# Side-chain replacements in a nanobody against a bacterial ABM domain-containing protein

The target is a bacterial ABM domain-containing protein: MNMTTLLYAEIRLKADMKDEFLDLVNSPEGFPITKSKPGFISAETAISTDESGQNTFHLWEKWEKMEDFENYMQDPNRNPECEFMQKWGSTMDGPPKMIFPELLDL

The starting nanobody, numbered sequentially along its chain: QVQLVETGGGLVQPGGSLRLSCTASGFDVKDGLLTWYRQAPGKQRELVAVIRGGNGNTNYTDSVRGRFTISRDNTKNMVYLQMNSLKPEDTAVYYCNVFGLFSWGQGTQVTVSS

Backbone model:
């Protein structure tokens, strides 16, 4: 059966931080690192905006297996204390929702 | 305000057990990627165990697999680390963290000595 790992992440953004958040995602330490990791398959991203004007970043990520995602999360640029994670986290309105749904073949 | 507070550390003999608790506020543990880290004297902080949002699946670093169990109580908004068969090399300050939080609590000291 399919052992592909699917991550769904939902990141609420602080007011007026959308452009900075996206700049960090596009920076060399952001999504380019994710895409370079062994086992990375694909990602789809989106922004939604609620009635209060709060932006939320949505991410669906596929990895060949959970071990590949876990190895990626140990990259030095994903250490909670590193400069990139400090900056990127400062744009978020709280911790992301991060769940791993079962991938379906419908 | 997002906060994680660690408790339950102590002094224990080799082979003993301890349960650490992490009290979360400002977010729901059921949705986050919750992790226990530890830092021994003179070493960098290392990942110990993780529990994933949604399905609650877990994973462990090799040195603790089979001895430690991470779990959560979504109604109390708490995460636990059950530590069995403790060894001197498990001596460290243990920290609870969630992905997206970029500060550390005080941690809780675990000391395993004869």
């Amino acid at each position: 059966m399919n052992m592909t790992t699917l991550l769904y992440a939902e990141i609420r953004l602080k007011a007026d931080m959308k452009d900075e958040f996206l700049d960090l995602v596009n920076s060399p330490e952001g999504f380019p690192i994710t895409k370079s990791k062994p086992g990375f398959i694909s990602a789809e991203t989106a922004i939604s905006t609620d009635e209060s004007g709060q932006n939320t970043f949505h991410l669906w990520e596929k990895w060949e297996k959970m071990e590949d995602f876990e190895n990626y999360m140990q990259d030095p640029n994903r250490n909670p204390e590193c400069e990139f994670m400090q900056k990127w986290g400062s744009t978020m309105d709280g911790p992301p929702k991060m769940i791993f749904p079962e991938l379906l073949d419908l | 305000q997002v906060q994680l507070v660690e408790t339950g550390g102590g002094l224990v003999q080799p082979g003993g057990s301890l349960r650490l608790s992490c009290t979360a506020s400002g977010f729901d543990v059921k949705d986050g990627l919750l992790t226990w880290y530890r830092q021994a004297p003179g070493k960098q902080r290392e990942l110990v165990a993780v529990i994933r949002g949604g399905n609650g699946n877990t994973n462990y670093t090799d040195s603790v697999r089979g001895r430690f169990t991470i779990s959560r109580d979504n109604t109390k908004n708490m995460v636990y680390l059950q530590m069995n068969s403790l060894k001197p090399e498990d001596t460290a300050v243990y920290y609870c963290n969630v992905f997206g939080l970029f500060s550390w609590g005080q941690g809780t000291q675990v000391t395993v000595s004869s």

Every structure here is a prediction, and every binding outcome is inferred from those predictions rather than measured.

## 1. F99I

In the binder's CDR3, F99 rests against target M73, M85, W88, P96 and M98. The F99I mutant is predicted to bind far worse, so the starting design stays. It has no reliable modelled placement, and its contacts cannot be read. Isoleucine is also hydrophobic, which suggests that this patch needs the size or flat shape of the ring.

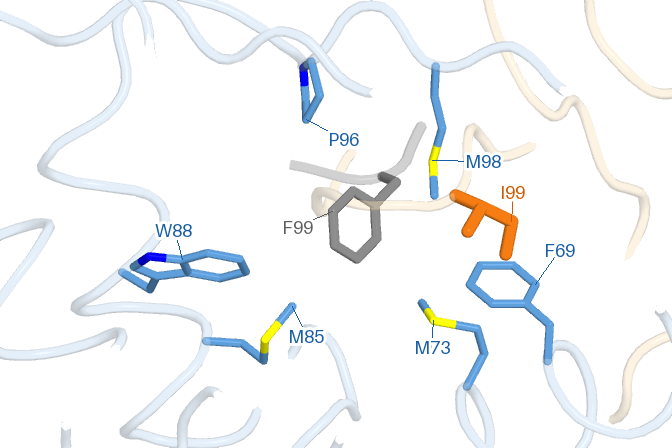
F99I, with the old side chain gray, the new one orange, and target residues including M73, W88 and M98 blue. In every panel, a dashed line is a polar contact in that particular model; the discussion ignores those that don't recur across predictions.

## 2. F27N

Binder F27, in CDR1, lies against target P95. With F27N the modelled interaction gets weaker, and the replacement is dropped. Asparagine only grazes target R12, D93, G94 and P95, and binder N55 loses its hydrogen bond to the target F100 backbone. A small polar amide probably covers proline less well than an aromatic ring does.

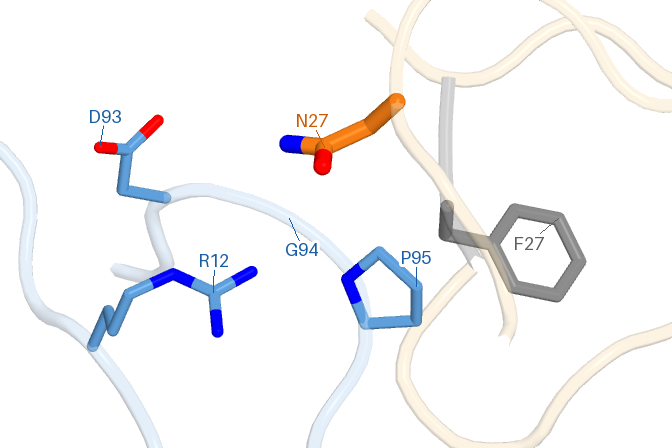
F27N beside target R12, D93, G94 and P95.

## 3. L101W

L101W enlarges a CDR3 leucine that hardly reaches target P80. This mutant is a far better predicted binder and becomes the best design so far.

The tryptophan lies on target G94 and P95, where its broad ring plausibly suits the glycine-proline loop. Binder L33 also gains contact with target F69, M73 and F100. Meanwhile, binder R52 loses its salt bridge to target E70, binder G53 its backbone hydrogen bond to target M98, and binder F99 its contact with target M85. The benefit may therefore involve a resettling of the whole interface.

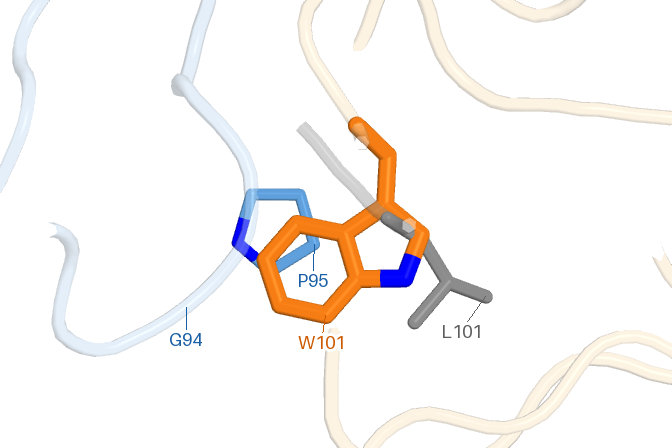
L101W with target G94 and P95.

## 4. N59K

In CDR2, binder N59 touches target E70 and hydrogen-bonds to it. N59K is computed to be unfavorable and is not kept. Lysine stays against E70 and trades the hydrogen bond for a salt bridge. The charge pair may not repay the cost of restraining a flexible side chain and stripping away its water.

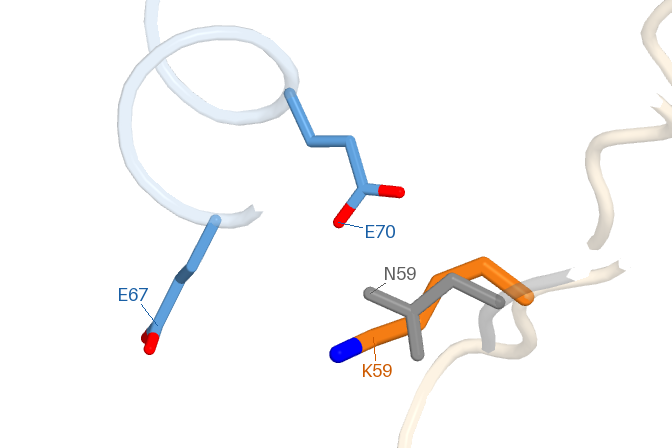
N59K near target E67 and E70.

## 5. F102P

Binder F102, in CDR3, contacts target Q86 and G89, and its backbone hydrogen-bonds to Q86. F102P leaves predicted binding about the same, so phenylalanine stays. Proline preserves these interactions and also meets target M85, suggesting that the aromatic ring is dispensable here.

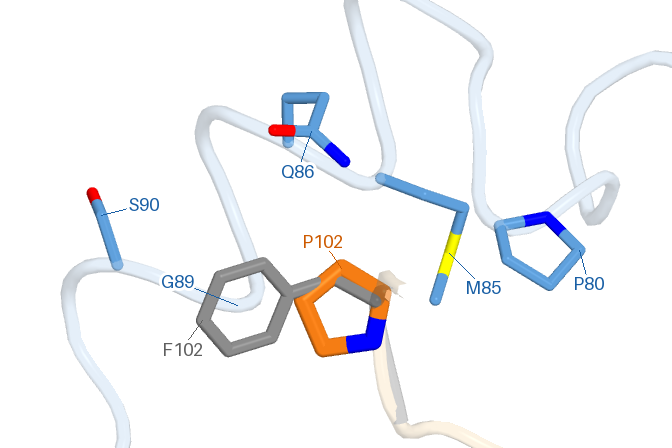
F102P alongside target M85, Q86 and G89.

## 6. D31N/L33A/S103G

In the binder's CDR1, D31 touches target K97 and shares a backbone hydrogen bond with target M98, while L33 sits among target F69, M73, M98 and F100. Binder S103, in CDR3, only brushes target P80. The D31N/L33A/S103G mutant is predicted to bind much more weakly and is discarded.

Binder N31 keeps the old contacts, but A33 scarcely reaches target M98, and G103 has no lasting partner. The salt bridge from binder R52 to target E70 returns. Lost hydrophobic packing at position 33 is the likeliest cause, although these replacements are not tested separately.

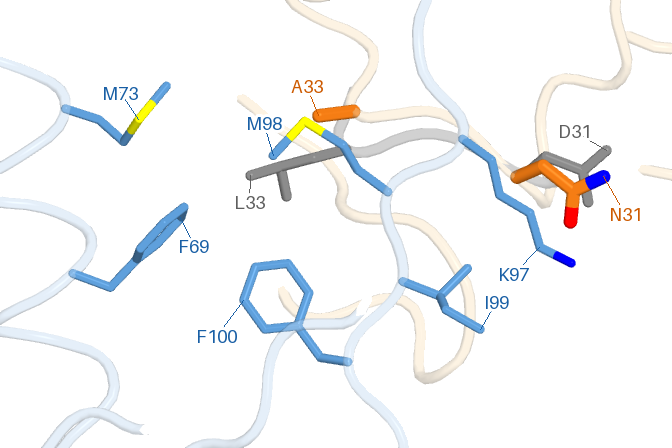
D31N and L33A with target F69, M73, K97, M98 and F100.

## 7. D31M/R52F/F99L

This mutant changes all three binder loops. D31 lies on target K97, R52 in CDR2 on target M66 and F100, and F99 now on target F69, Y72, M73 and M98. With D31M/R52F/F99L the modelled interaction gets far weaker, and none of the replacements is kept.

Binder M31 adds target I99, and F52 adds target F69 and E70. However, binder L99 misses target Y72, and framework L47 leaves target Q74. Given the result of F99I, losing the ring at position 99 is a reasonable suspect, though the other replacements may contribute.

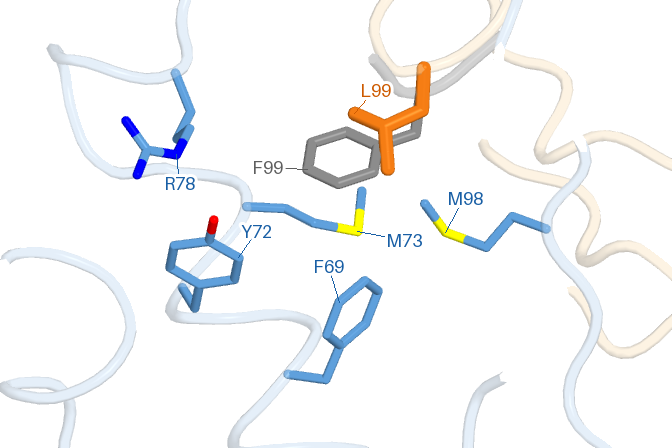
F99L among target F69, Y72, M73 and M98.

## 8. V98R

Binder V98, in CDR3, sits against target P95. V98R gives a much poorer predicted binder, so valine remains. The mutant cannot be placed on the target with confidence, leaving no contacts to explain the result. A long, charged side chain may simply not fit where a compact, nonpolar one does.

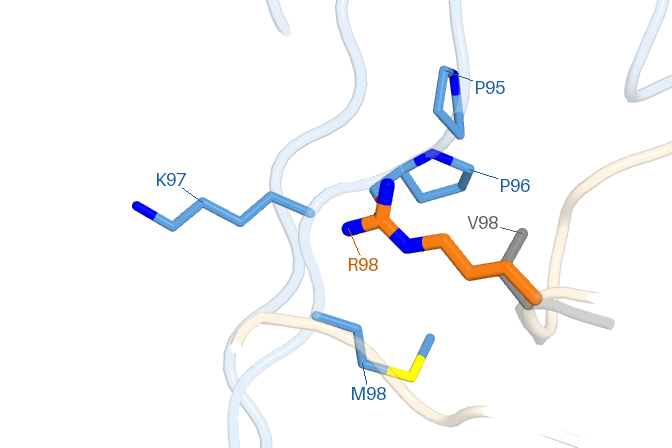
V98R near target P95, P96, K97 and M98.

## 9. D31Y/G32K/N59Y

Binder D31 contacts target K97, its CDR1 neighbor G32 skims target P96 and M98, and binder N59 hydrogen-bonds to target E70. D31Y/G32K/N59Y is computed to be roughly neutral and is not carried forward.

Binder Y31 adds target I99, and K32 lies along target P95, P96 and K97. Binder Y59 still touches target E70 but hydrogen-bonds to Q74 instead. Gains and costs may cancel, or the added contacts may be worth little.

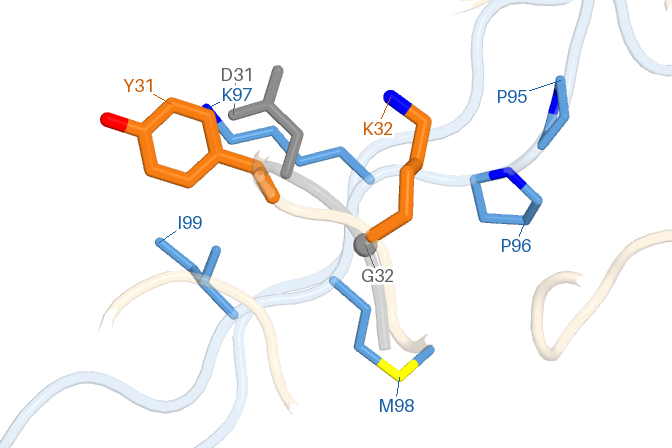
D31Y and G32K beside target P95, P96, K97 and I99.

## 10. D31E/R52L/G100L

Binder D31 rests on target K97, and R52 on target M66 and F100. In CDR3, binder G100 makes only glancing contact with target M85, M92 and P96. D31E/R52L/G100L is predicted to bind more tightly, and all three replacements join W101 in the best design so far.

Binder E31 and L52 keep their predecessors' partners, while L100 settles against target M85, W88 and P96. Framework W104 also gains a hydrogen bond to target E81. Filling the hydrophobic space that glycine leaves open is a plausible explanation, but no mutant isolates G100L.

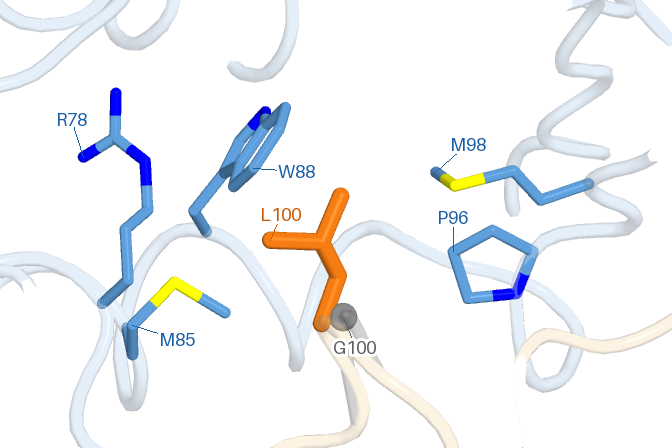
G100L with target M85, W88 and P96.

## 11. N57R

Binder N57 lies in CDR2 and has no persistent contact with the target. With N57R the modelled interaction is essentially unchanged, and asparagine is retained. Arginine finds no regular partner either, so this position probably lies outside the interface.

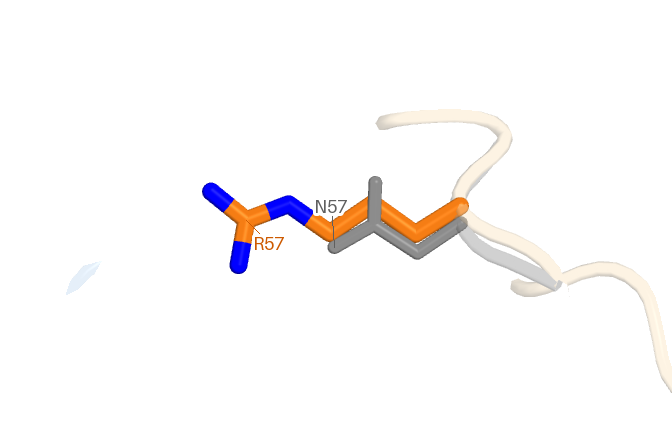
N57R, with no target residue near enough to be drawn.

## 12. F102A

F102A removes the binder ring that lies on target Q86 and G89. The mutant is predicted to bind about equally well and is not adopted. Alanine touches target M85 and keeps the backbone hydrogen bond to Q86. Elsewhere, binder F99 gains target R78, and binder W104 loses its hydrogen bond to target E81. As with proline, the result suggests that the backbone matters more here than the side chain.

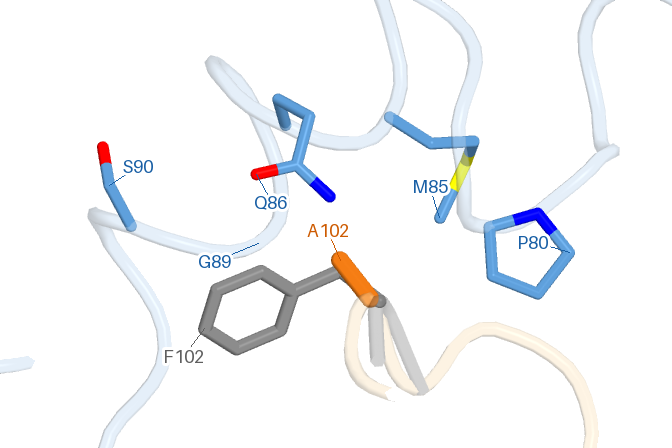
F102A next to target M85, Q86 and G89.

## 13. G32V

Binder G32 only skims target P96 and M98. G32V is computed to be favorable and enters the best design so far. Valine itself just grazes target P96, K97 and M98, so the contacts do not explain the gain. One possibility is that its branched side chain steadies CDR1 more than glycine does, or than the lysine in mutant 9.

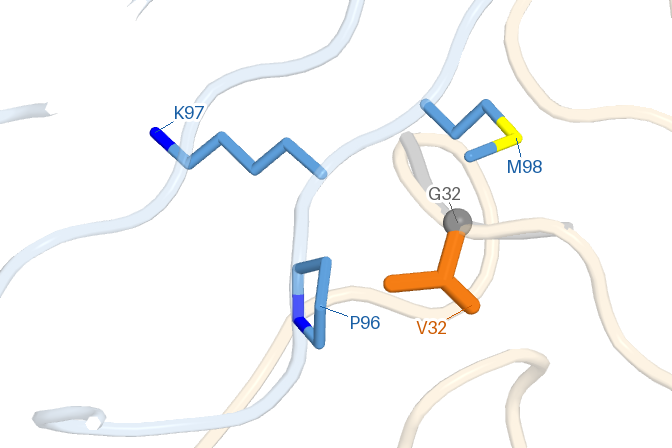
G32V near target P96, K97 and M98.

## 14. L33V

L33V shortens the binder leucine that meets target F69, M73, M98 and F100. Predicted binding hardly moves, and leucine stays. Valine loses target F69 but holds the rest of the patch. Unlike the alanine in mutant 6, it seems large enough to do the job.

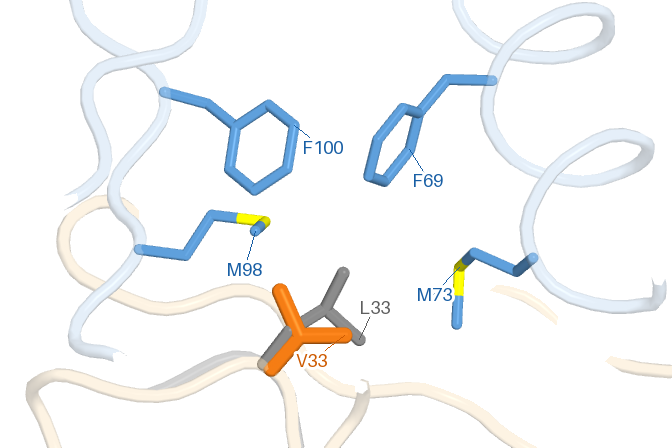
L33V among target F69, M73, M98 and F100.

## 15. L33R/L52V/G53Y

Binder L33 occupies that same patch. In CDR2, L52 rests on target M66 and F100, and G53 lightly brushes target M98, I99 and F100. The L33R/L52V/G53Y mutant is predicted to bind far worse and is set aside.

Binder R33 forms a salt bridge with target E70 but gives up F69 and F100, and binder V52 no longer reaches target M66. Binder Y53 gains target I99 and a backbone hydrogen bond with target F100, while binder N55 and N59 lose their hydrogen bonds. Placing a charge in a hydrophobic patch is probably costly, though that cannot be separated from the CDR2 changes.

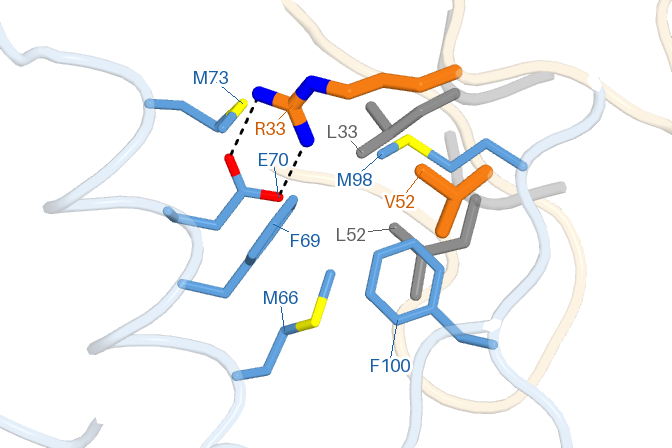
L33R and L52V with target M66, F69, E70, M73 and F100.

## 16. E31D

In the best design so far, binder E31 lies against target K97 and forms a salt bridge with it. E31D restores the starting residue and is computed to be about neutral, so glutamate remains. Aspartate loses the salt bridge but keeps the K97 contact and the backbone hydrogen bond to target M98. Binder G53 gains a backbone hydrogen bond with target F100. Either that compensates, or the salt bridge contributes little.

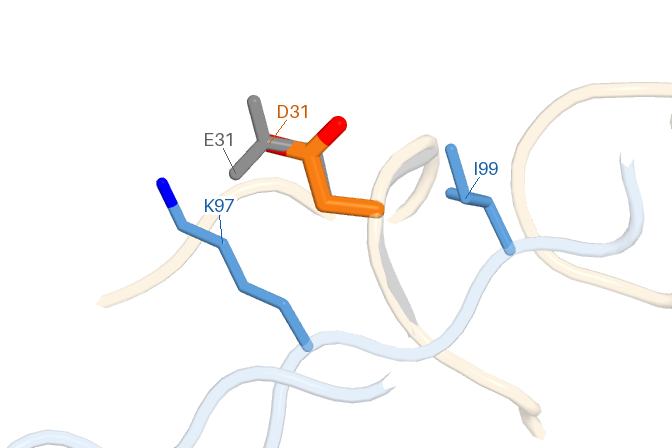
E31D beside target K97 and I99.

## 17. G53Y/F99Y/L100Y

Binder G53 is in faint contact with target M98, I99 and F100. Binder F99 sits on target F69, Y72, M73 and M98, and L100 on target M85, W88 and P96. G53Y/F99Y/L100Y makes a much poorer predicted binder and is rejected.

Binder Y53 reaches target I99, and Y100 hydrogen-bonds to target Y72, but Y99 loses target F69 and Y72. The hydrogen bonds from binder N55 and F102 also disappear. Extra bulk and polar hydroxyls may crowd CDR3 out of its fit, although no single tyrosine can be blamed.

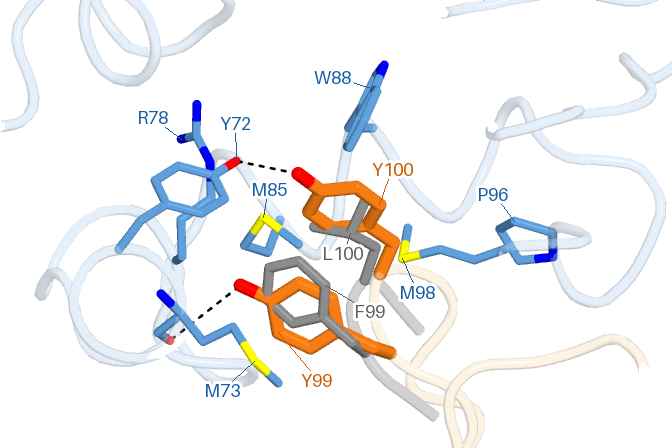
L100Y and F99Y among target Y72, M73, M85, W88 and M98.

## What this target wants from a binder

The best design overall is mutant 13, which carries D31E/G32V/R52L/G100L/L101W and is predicted to bind far better than the start, with a confidently modelled interface.

Its sequence: QVQLVETGGGLVQPGGSLRLSCTASGFDVKEVLLTWYRQAPGKQRELVAVILGGNGNTNYTDSVRGRFTISRDNTKNMVYLQMNSLKPEDTAVYYCNVFLWFSWGQGTQVTVSS

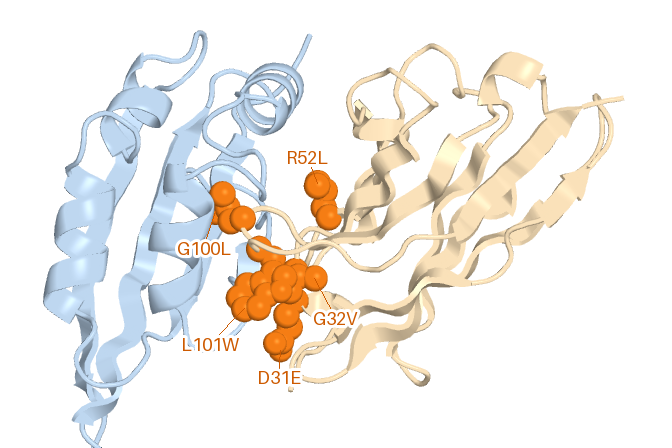
The whole final complex, with the target pale blue, the binder pale orange, and side chains that differ from the start as orange spheres.

The predictions favor a closely fitted, hydrophobic CDR3. Phenylalanine at binder position 99 covers target F69, Y72, M73 and M98. Leucine at 100, introduced alongside other replacements, meets target M85, W88 and P96. Tryptophan at 101, the largest predicted gain, covers target G94 and P95, and that proline also favors an aromatic residue at binder 27 and a compact nonpolar one at binder 98.

In CDR1, the models favor leucine or valine at 33 and valine over glycine at 32. Polar contacts surround this core: the backbone of binder 31 pairs with target M98, the backbone of binder 102 with target Q86, binder N55 with target F100, and binder N59 with target E70. Framework R45 and W104 engage target E81. The side chains at binder 31, 57 and 102 appear more forgiving.

The predictions argue against arginine at binder 98, lysine at 59, and removing the ring at 27 or 99. Less directly, the combined mutants warn against alanine or arginine at 33 and tyrosines at 99 and 100. A new salt bridge to target E70 never accompanies better predicted binding, so preserving the hydrophobic fit looks more useful than adding charge pairs.